# Editing a minibinder against a gammaproteobacterial periplasmic protein

The target, a periplasmic protein-like protein from Gammaproteobacteria: MLRAALLCATALCTPLALAQVEVKPVQHAKVGAVLAVKISEDIAPGDYDRLFKGLLANPGKYARKVALLDSIGGSAAESIRMGRLLREAGFETLVPTNSVCQGSCVYLLAAGKRKTVRGYVGLHRPYYPAGDSAQSSGGYDARRYLREMNVPVELADTMQGIDPRSMRVLSPAELQRYGLSAATAQVSPRATASANDQRPDSPATGLQFYRR

The starting minibinder, 73 residues long: MDDDFDDNLDSLLYSFFGLDQSSRRSRQIKRAAKRSAELQAQGYTVIIIPFGYDDDGFSAEVVVYDEDGNPIL

A model of the two together, with the target as the first chain:
């Protein structure tokens, strides 16, 4: 009975809110040391400091540095500051399989010296009660930031034109057009094995969405 | 080139950080994004409209449009 209580105590200490920025060294069998950063959930004030401290706590030589992005966005100003830090530190950016990079997360993706999208990128105008989107000054101009990152500034205009209550997922062609992917994460040529069936049958499995 | 590294990178690092610590809202958005991408690959125009307030009531809807811009749900 006493030992079962110890197991329960260890399970209770899962601070989900604290896991938004994680920095860990990872050993890869062929490449060697990799510095991995995971940025997830909301991007909030203080996340820059967590990233900075995480990098300071993990000094040394790394064969590659990779920021994994699985975020629903948040503060554009914080994302831009974090993006500049990632670029300066020489990070690549990756949206992993089954992950999403939404809204201001796109500013982190843009910061990678190499960008890989295996998940989804969603655009909308950043939504904040404060004037972070339209009245921000002092270098938080999204167009200036994207120019610094060698990403077409048209992306900022496209994001601004999408209702903040909605989201548009970028196609592989749009990812390349906006400079957000060096490689296309496409379905393999197995689509040919599907006999080129273009019927709505595949969407029919999602009939729960038709009643909207 | 290190293509083998790139092919295994997300699965390796994903498992190192844990499998699924996403909030309910994030999981709903991921499901909607996946469905949107599948429909886009079939030629539909897709927009996602989140609906709800808190964690219990939040949901994301997928609205499907034809090539003329008419909803077909």
């Amino acid at each position: 009975m006493l030992r079962a209580a110890l197991l329960c105590a260890t399970a209770l200490c899962t601070p989900l809110a604290l896991a938004q920025v994680e920095v860990k060294p990872v050993q890869h069998a062929k490449v060697g040391a990799v510095l991995a950063v995971k940025i997830s959930e909301d991007i909030a004030p203080g996340d820059y400091d967590r990233l900075f401290k995480g990098l300071l706590a993990n000094p040394g030589k790394y064969a590659r540095k990779v920021a994994l992005l699985d975020s629903i966005g948040g503060s554009a100003a914080e994302s831009i500051r974090m993006g500049r830090l990632l670029r300066e530190a020489g990070f690549e950016t990756l949206v992993p399989t089954n992950s999403v990079c939404q809204g201001s997360c796109v500013y982190l993706l843009a910061a990678g010296k190499r960008k890989t999208v295996r998940g989804y990128v969603g655009l909308h105008r950043p939504y904040y009660p404060a004037g972070d989107s339209a009245q921000s000054s002092g270098g938080y101009d999204a167009r200036r930031y994207l120019r610094e990152m060698n990403v077409p500034v048209e992306l900022a205009d496209t994001m601004q034109g999408i209702d903040p209550r909605s989201m548009r997922v970028l196609s592989p062609a749009e990812l390349q057009r906006y400079g957000l992917s060096a490689a296309t994460a496409q379905v393999s040529p197995r689509a040919t094995a599907s006999a080129n069936d273009q019927r709505p049958d595949s969407p029919a499995t999602g009939l729960q969405f038709y009643r909207r | 080139m290190d293509d083998d590294f790139d092919d295994n990178l997300d699965s390796l690092l994903y498992s190192f950080f844990g499998l699924d610590q996403s909030s309910r809202r994030s999981r709903q958005i991921k499901r909607a994004a996946k469905r949107s991408a599948e429909l886009q690959a079939q030629g539909y125009t897709v927009i996602i409209i989140p609906f709800g307030y808190d964690d219990d009531g939040f949901s994301a809807e997928v609205v499907v449009y034809d090539e003329d811009g008419n909803p077909i749900l």

The site is built from target strands and loops. The binder's opening loop and first helix lie across target Val26, Val66, Leu68 and Leu94, with Thr97 and Arg118 alongside. Its second helix runs past target Ile72, Val100, Tyr120 and Val169, and its first strand pairs with target Met167. Nothing here comes from an assay: all structures and effects on binding are computed. Each trial edits the baseline, meaning the best design so far.

1. With L12E, F16L and I29F, predicted affinity stays level with the baseline. In the first helix, Glu12 gives up leucine's contact with target Val26, while Leu16 still rests on target Lys24 and Val26. In the second, Phe29 keeps target Ile72 and Met167 but trades Val100 for Gln102. The binder shifts, with gains and losses elsewhere that may cancel out. The starting design remains the baseline.

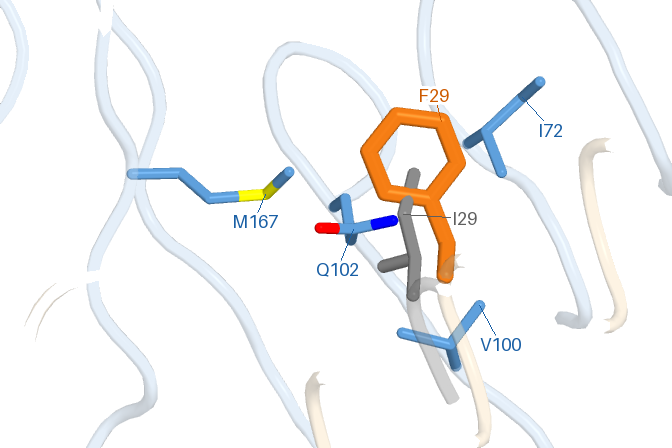
I29F beside target Ile72, Val100, Gln102 and Met167, with the old side chain gray, the new one orange and the target's residues blue. Each close-up shows one of several predicted models, with close polar atoms joined by dashes; the text counts only contacts that most of the models share.

2. As for D6S, F16H and E61D, the binder is modelled to bind about as well as before. Ser6, in the opening loop, loses the salt bridge to target Arg114, and Asp61, in the second strand, lets go of target Arg212. His16 stays against target Val26 and makes a backbone hydrogen bond to Lys24. Neither lost contact looks essential, but the edits are not kept.

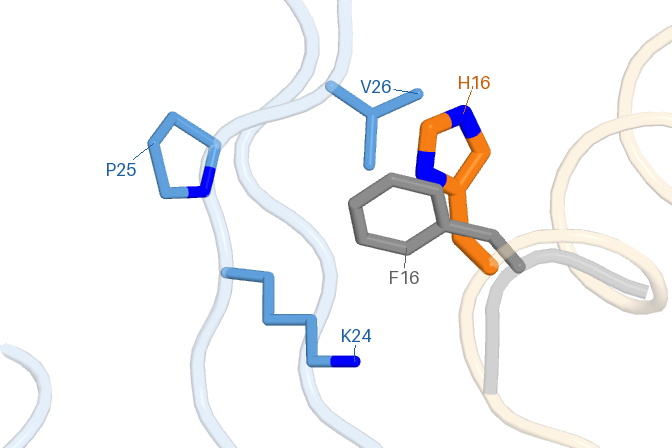
F16H with target Lys24, Pro25 and Val26.

3. The D10N, I29Q, S36D and Q40V mutant should bind far less avidly than the baseline, and is dropped. No reliable pose emerges, so only the old contacts offer clues. Asn10 lacks the charge that paired with target Arg118, and Val40 cannot replace glutamine's hydrogen bond to the backbone of target Val169. Gln29 and Asp36 bring polar groups to positions facing greasy target side chains. Any of these could contribute.

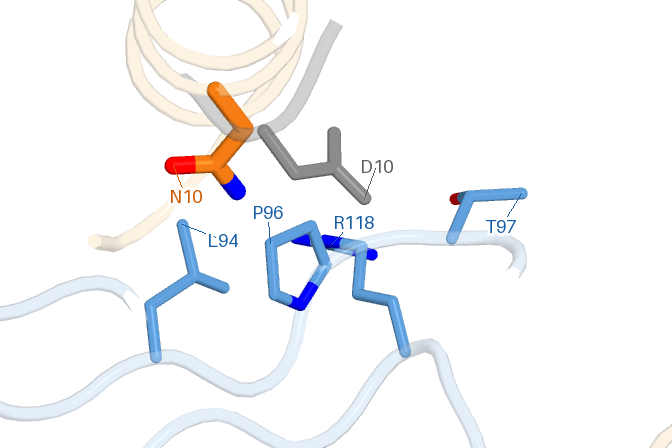
D10N with target Leu94, Pro96, Thr97 and Arg118.

4. The predicted interface for D2F, D7P, D10E and F16L is better than the baseline's. Glu10 keeps aspartate's links to target Thr97 and Arg118, and adds a hydrogen bond to the Thr97 backbone, plausibly thanks to its longer reach. Phe2 finds target Ala183 and Thr184, Leu16 adds a backbone hydrogen bond to target Lys24, and Pro7 makes no lasting contact. As the binder shifts, its Phe5 leaves target His28 and Val31 for Leu94 and the Arg118 backbone. The credit cannot be divided, and all four edits enter the baseline.

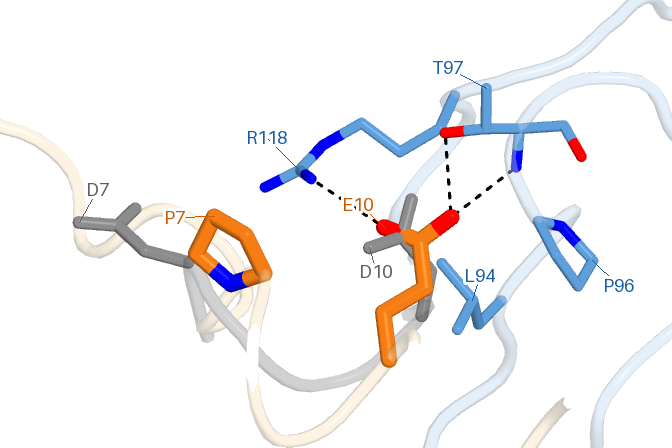
D10E and D7P with target Leu94, Pro96, Thr97 and Arg118.

5. L9Q and Y14K are expected to leave the binder as potent at binding as the baseline. Both lie in the first helix. Gln9 loses leucine's contact with target His28, whereas Lys14, replacing a tyrosine with no steady partner, lies against target Pro96 and hydrogen-bonds to the Thr97 backbone. One change may offset the other, and neither is carried forward.

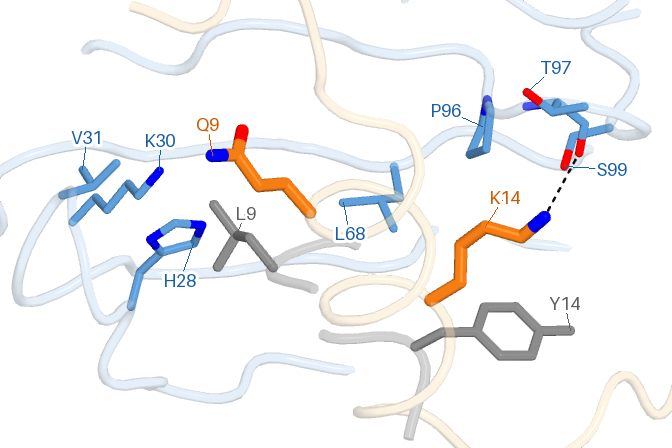
L9Q and Y14K with target His28, Pro96, Thr97 and nearby residues.

6. Computed affinity is maintained after F2I and I29V. Ile2 loses phenylalanine's hold on target Ala183 and Thr184, which suggests that this contact matters little. Val29, though smaller than isoleucine, still reaches target Ile72, Val100 and Met167, so this hydrophobic patch seems to accept more than one size of side chain. The baseline stands.

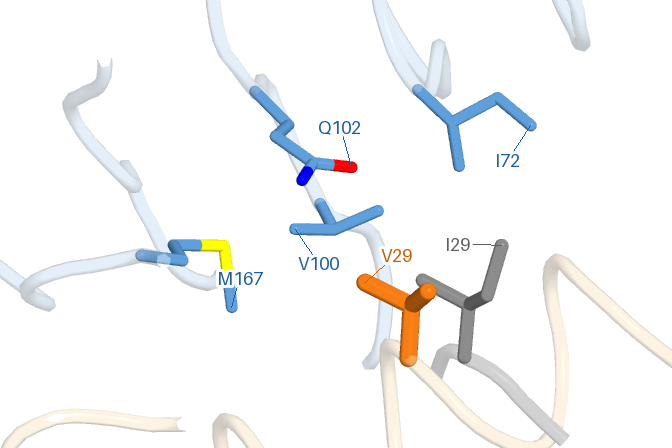
I29V with target Ile72, Val100, Gln102 and Met167.

7. With E10Y, K30R, A33K and K34Q, the binder ends up with far worse predicted binding, and the set is discarded. There is no trustworthy pose to inspect. Tyr10 removes the acid that served target Thr97 and Arg118. Arg30 retains the charge that paired with target Asp70, but changes its shape. Binder Ala33 and Lys34 both lay against target Tyr120, where a long lysine at 33 may not fit. The cause remains unresolved.

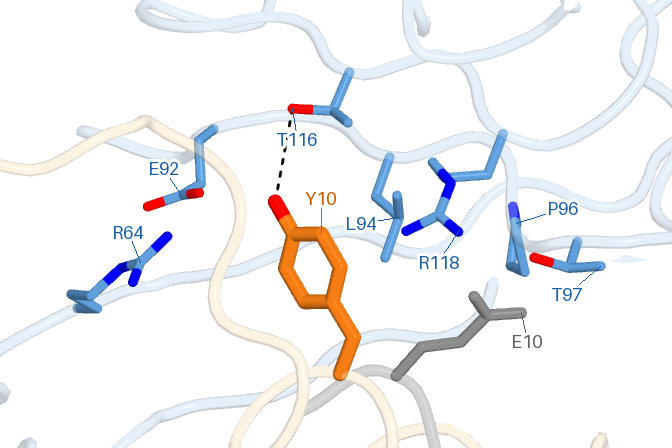
E10Y with target Leu94, Pro96, Thr97, Arg118 and their neighbors.

8. The L12E, S15N and F51H mutant should bind more avidly than the baseline. Glu12 swaps leucine's packing on target Val26 and His28 for a hydrogen bond to His28, a suitable partner for a carboxylate. Position 15 has no steady contact before or after, and His51, in the first strand, loses phenylalanine's contact with target Arg165. Elsewhere, binder Asp6 pairs with target Lys30 and binder Leu13 meets target Ala36. L12E brought no net gain in trial 1, so its company or the altered pose may matter. All three edits are kept.

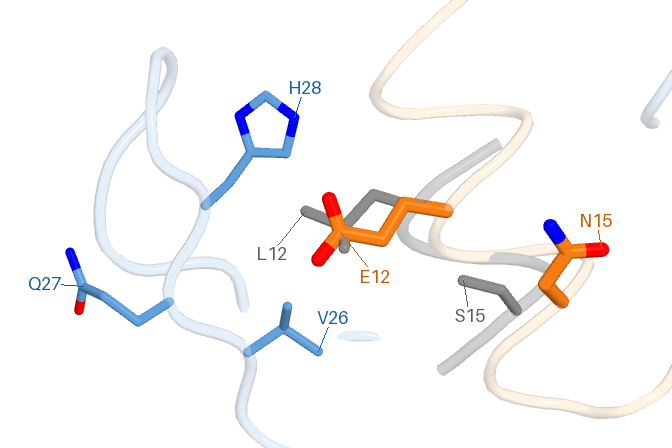
L12E and S15N with target Val26, Gln27 and His28.

9. For D3W, E10F and L16W, the modelled interface is worse than the baseline's. Trp3 and Phe10 each give up a salt bridge to target Arg118. Phe10 still lies against that residue and target Leu94, but its ring cannot hydrogen-bond to Thr97. Trp16 spreads from target Lys24 onto Val26 and Ala36, while binder Phe5 loses much of its grip. The added packing apparently fails to make up for these losses, and the baseline is unchanged.

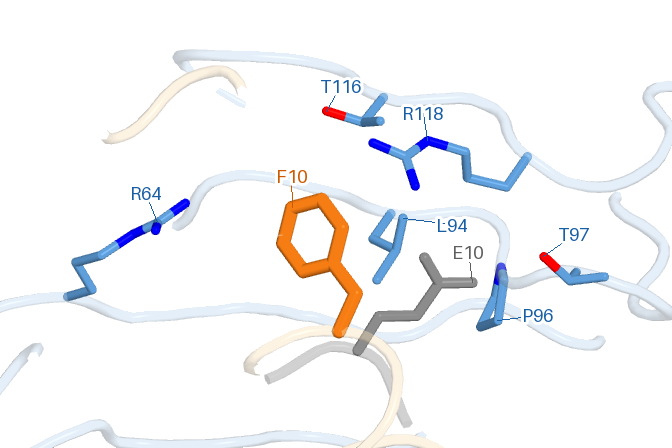
E10F with target Leu94, Pro96, Thr97, Arg118 and their neighbors.

10. F5Y and E10R are predicted to make the binder less potent at binding. Arg10 puts a positive charge close to target Arg118, replacing glutamate's salt bridge and hydrogen bonds with probable repulsion. Tyr5 keeps target Arg64, Val66 and Leu94, but loses Thr116 and the backbone bond to Arg118. The binder shifts and its Tyr14 takes over target Thr97, seemingly without compensating. Both edits are left behind.

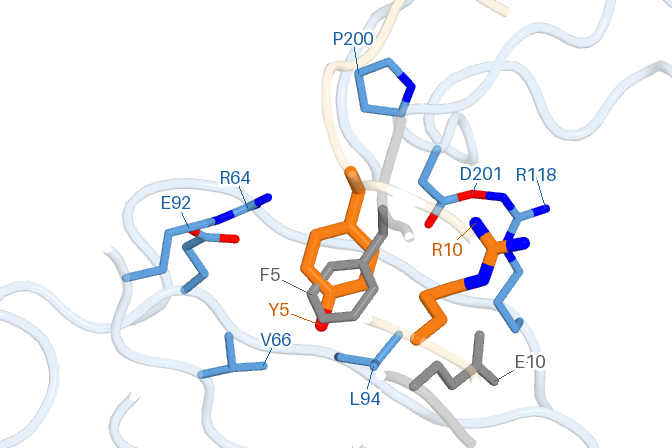
F5Y and E10R with target Arg64, Val66, Glu92, Leu94 and Arg118, among others.

11. Following R25M, A33F, K34P and Q42S, predicted affinity falls sharply, so the baseline stays. All four edits lie in the second helix, and no dependable pose is found. Binder Arg25 had touched target Ile72, while binder Gln42 had no steady partner. The likelier trouble is opposite target Tyr120, where Phe33 needs much more room than alanine and Pro34 removes a backbone hydrogen bond donor from the middle of the helix.

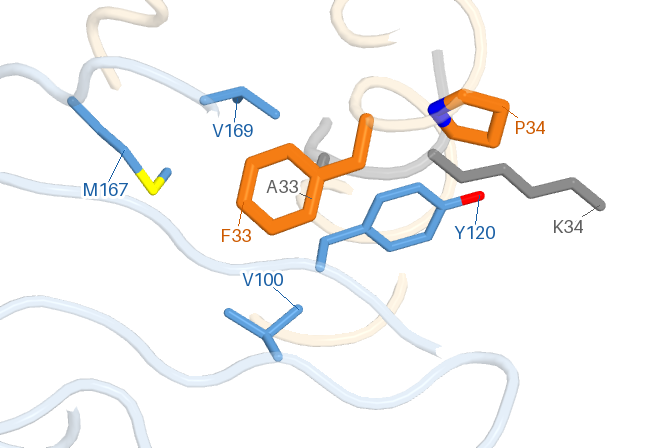
A33F and K34P with target Val100, Tyr120, Met167 and Val169.

12. As for L9F, L19H, Y44H and I72A, the binder is expected to bind worse, and none is adopted. Phe9 extends beyond target His28 to Val31 and Val34, but His19, in the loop after the first helix, loses leucine's packing on target Lys38 and Leu68. Binder positions 44 and 72 have no steady contact in either form. The pose shifts, and binder Leu13 leaves target Ala36. The lost hydrophobic contacts may outweigh the new ones.

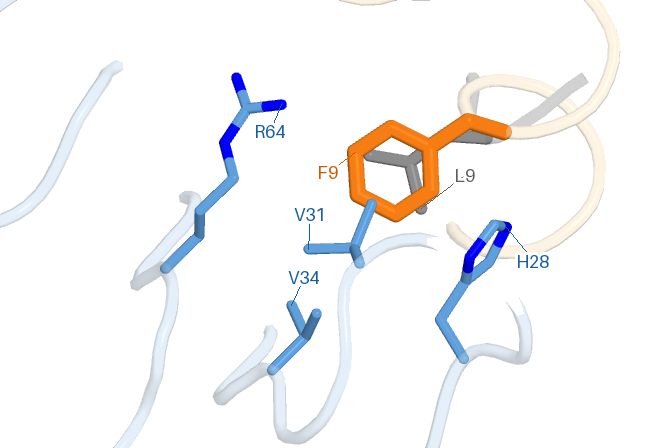
L9F with target His28, Val31, Val34 and Arg64.

13. The D3K, F5I and I29Y mutant should bind much as the baseline does. Lys3 gives up the salt bridge to target Arg118 but contacts Arg114 and the Arg64 backbone. Ile5 holds on to target Leu94 and the backbone bond to Arg118. Tyr29 stays on target Ile72 and Met167, and hydrogen-bonds to Gln102. Since the acid at binder position 3 appears dispensable, losing Glu10 becomes the more plausible culprit in trial 9. The baseline is retained.

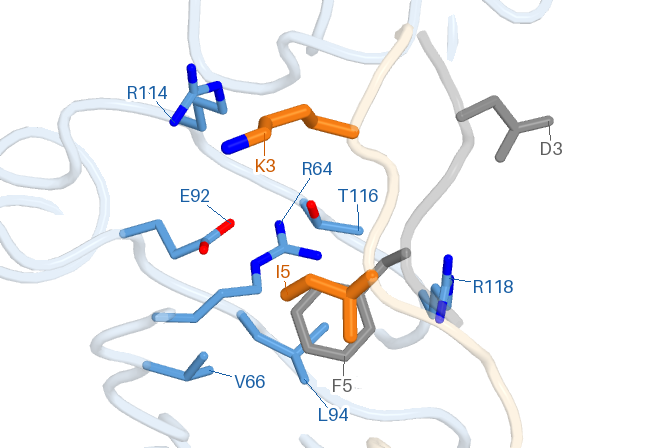
F5I and D3K with target Arg64, Leu94, Arg114, Arg118 and surrounding residues.

14. With D6E, S36L, A37I and G43K, the computed interface is far worse than the baseline's. Glu6 preserves the salt bridge to target Lys30, and Lys43 only grazes target Arg168. Ile37 still meets target Tyr120, but Leu36 loses serine's contact with target Val169 despite being larger. The binder shifts, and its Leu13, Leu19 and Arg25 all lose contacts. Extra bulk at 36 and 37 may keep the second helix from seating closely. The set is rejected.

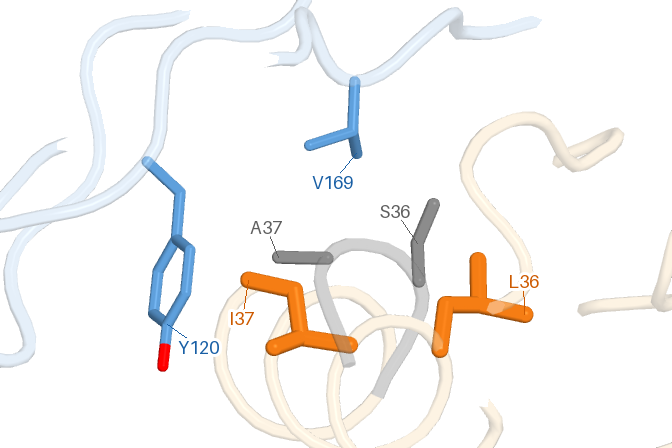
A37I and S36L with target Tyr120 and Val169.

15. F2L, Q21Y and S36D are expected to render the binder far less potent at binding, and are not kept. Leu2 gives up only a glancing contact, and Tyr21, in a loop, gains one with target Leu18. Asp36 still touches target Val169, but sets a charge against a nonpolar side chain. The pose shifts, again loosening binder Leu13 and Leu19 from their old partners. All three trials that replace Ser36 fare far worse, which casts suspicion on that change, although none tests it alone.

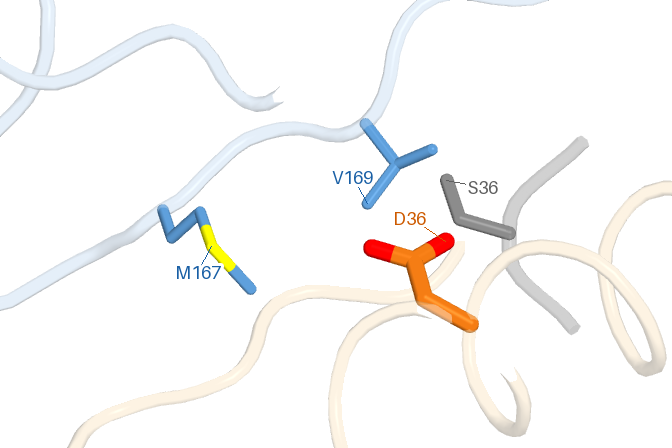
S36D with target Met167 and Val169.

16. Predicted affinity increases with D54P and P71Q, and both join the baseline. These loop positions make no steady target contact before or after, and the only contact to change is the loss of binder Ile47 from target Arg168. The contacts therefore do not explain the gain. An effect on the binder's own shape or flexibility is possible, but unproven.

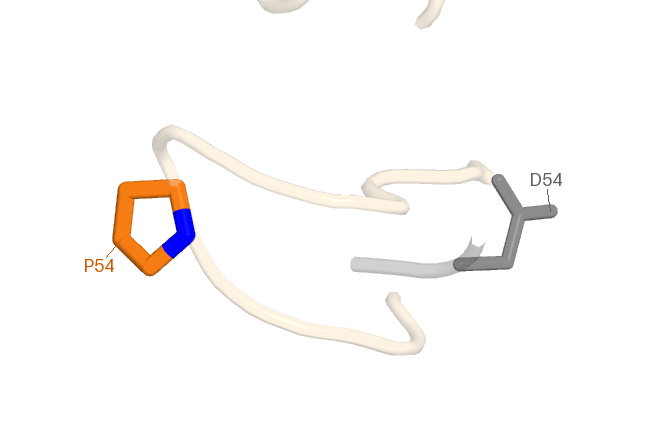
D54P, with the old binder laid onto the new pose and no target residue close enough to draw.

The best design is the one from trial 16, carrying D2F, D7P, D10E, L12E, S15N, F16L, F51H, D54P and P71Q. It is predicted to bind far better than the starting design, with a confidently modelled interface.

Its sequence: MFDDFDPNLESELYNLFGLDQSSRRSRQIKRAAKRSAELQAQGYTVIIIPHGYPDDGFSAEVVVYDEDGNQIL

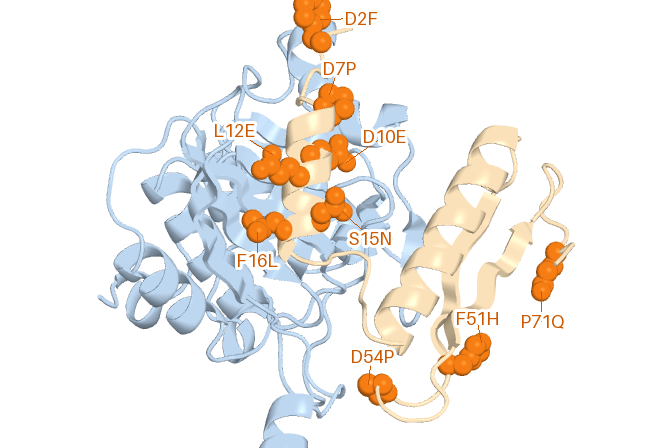
The whole final complex, with the target pale blue, the binder pale orange and side chains that differ from the start as orange spheres.

What does this target want from a binder? The predictions favor an acid at binder position 10, with glutamate reaching target Thr97 and Arg118 in the best design. Every trial putting a neutral or positive residue there fares worse, though always alongside other edits. Nearby, the favored designs place hydrophobic side chains at binder positions 5, 13, 17 and 19, covering target Ala36, Val66, Leu68 and Leu94. Binder position 29 accepts isoleucine, valine, phenylalanine or tyrosine against target Ile72.

The predictions also favor keeping binder Ala33, Ser36 and Ala37 small where the second helix meets target Tyr120 and Val169. Avoid bulk or charge there, and proline at 34. The best design also retains binder Ser23 and Ser26 on target Glu41, binder Arg25 on target Asp42, binder Lys30 on target Asp70, binder Gln40 on the target Val169 backbone, and the strand pairing of binder Ile48 with target Met167. None of these is tested in isolation, but they are sensible contacts to preserve.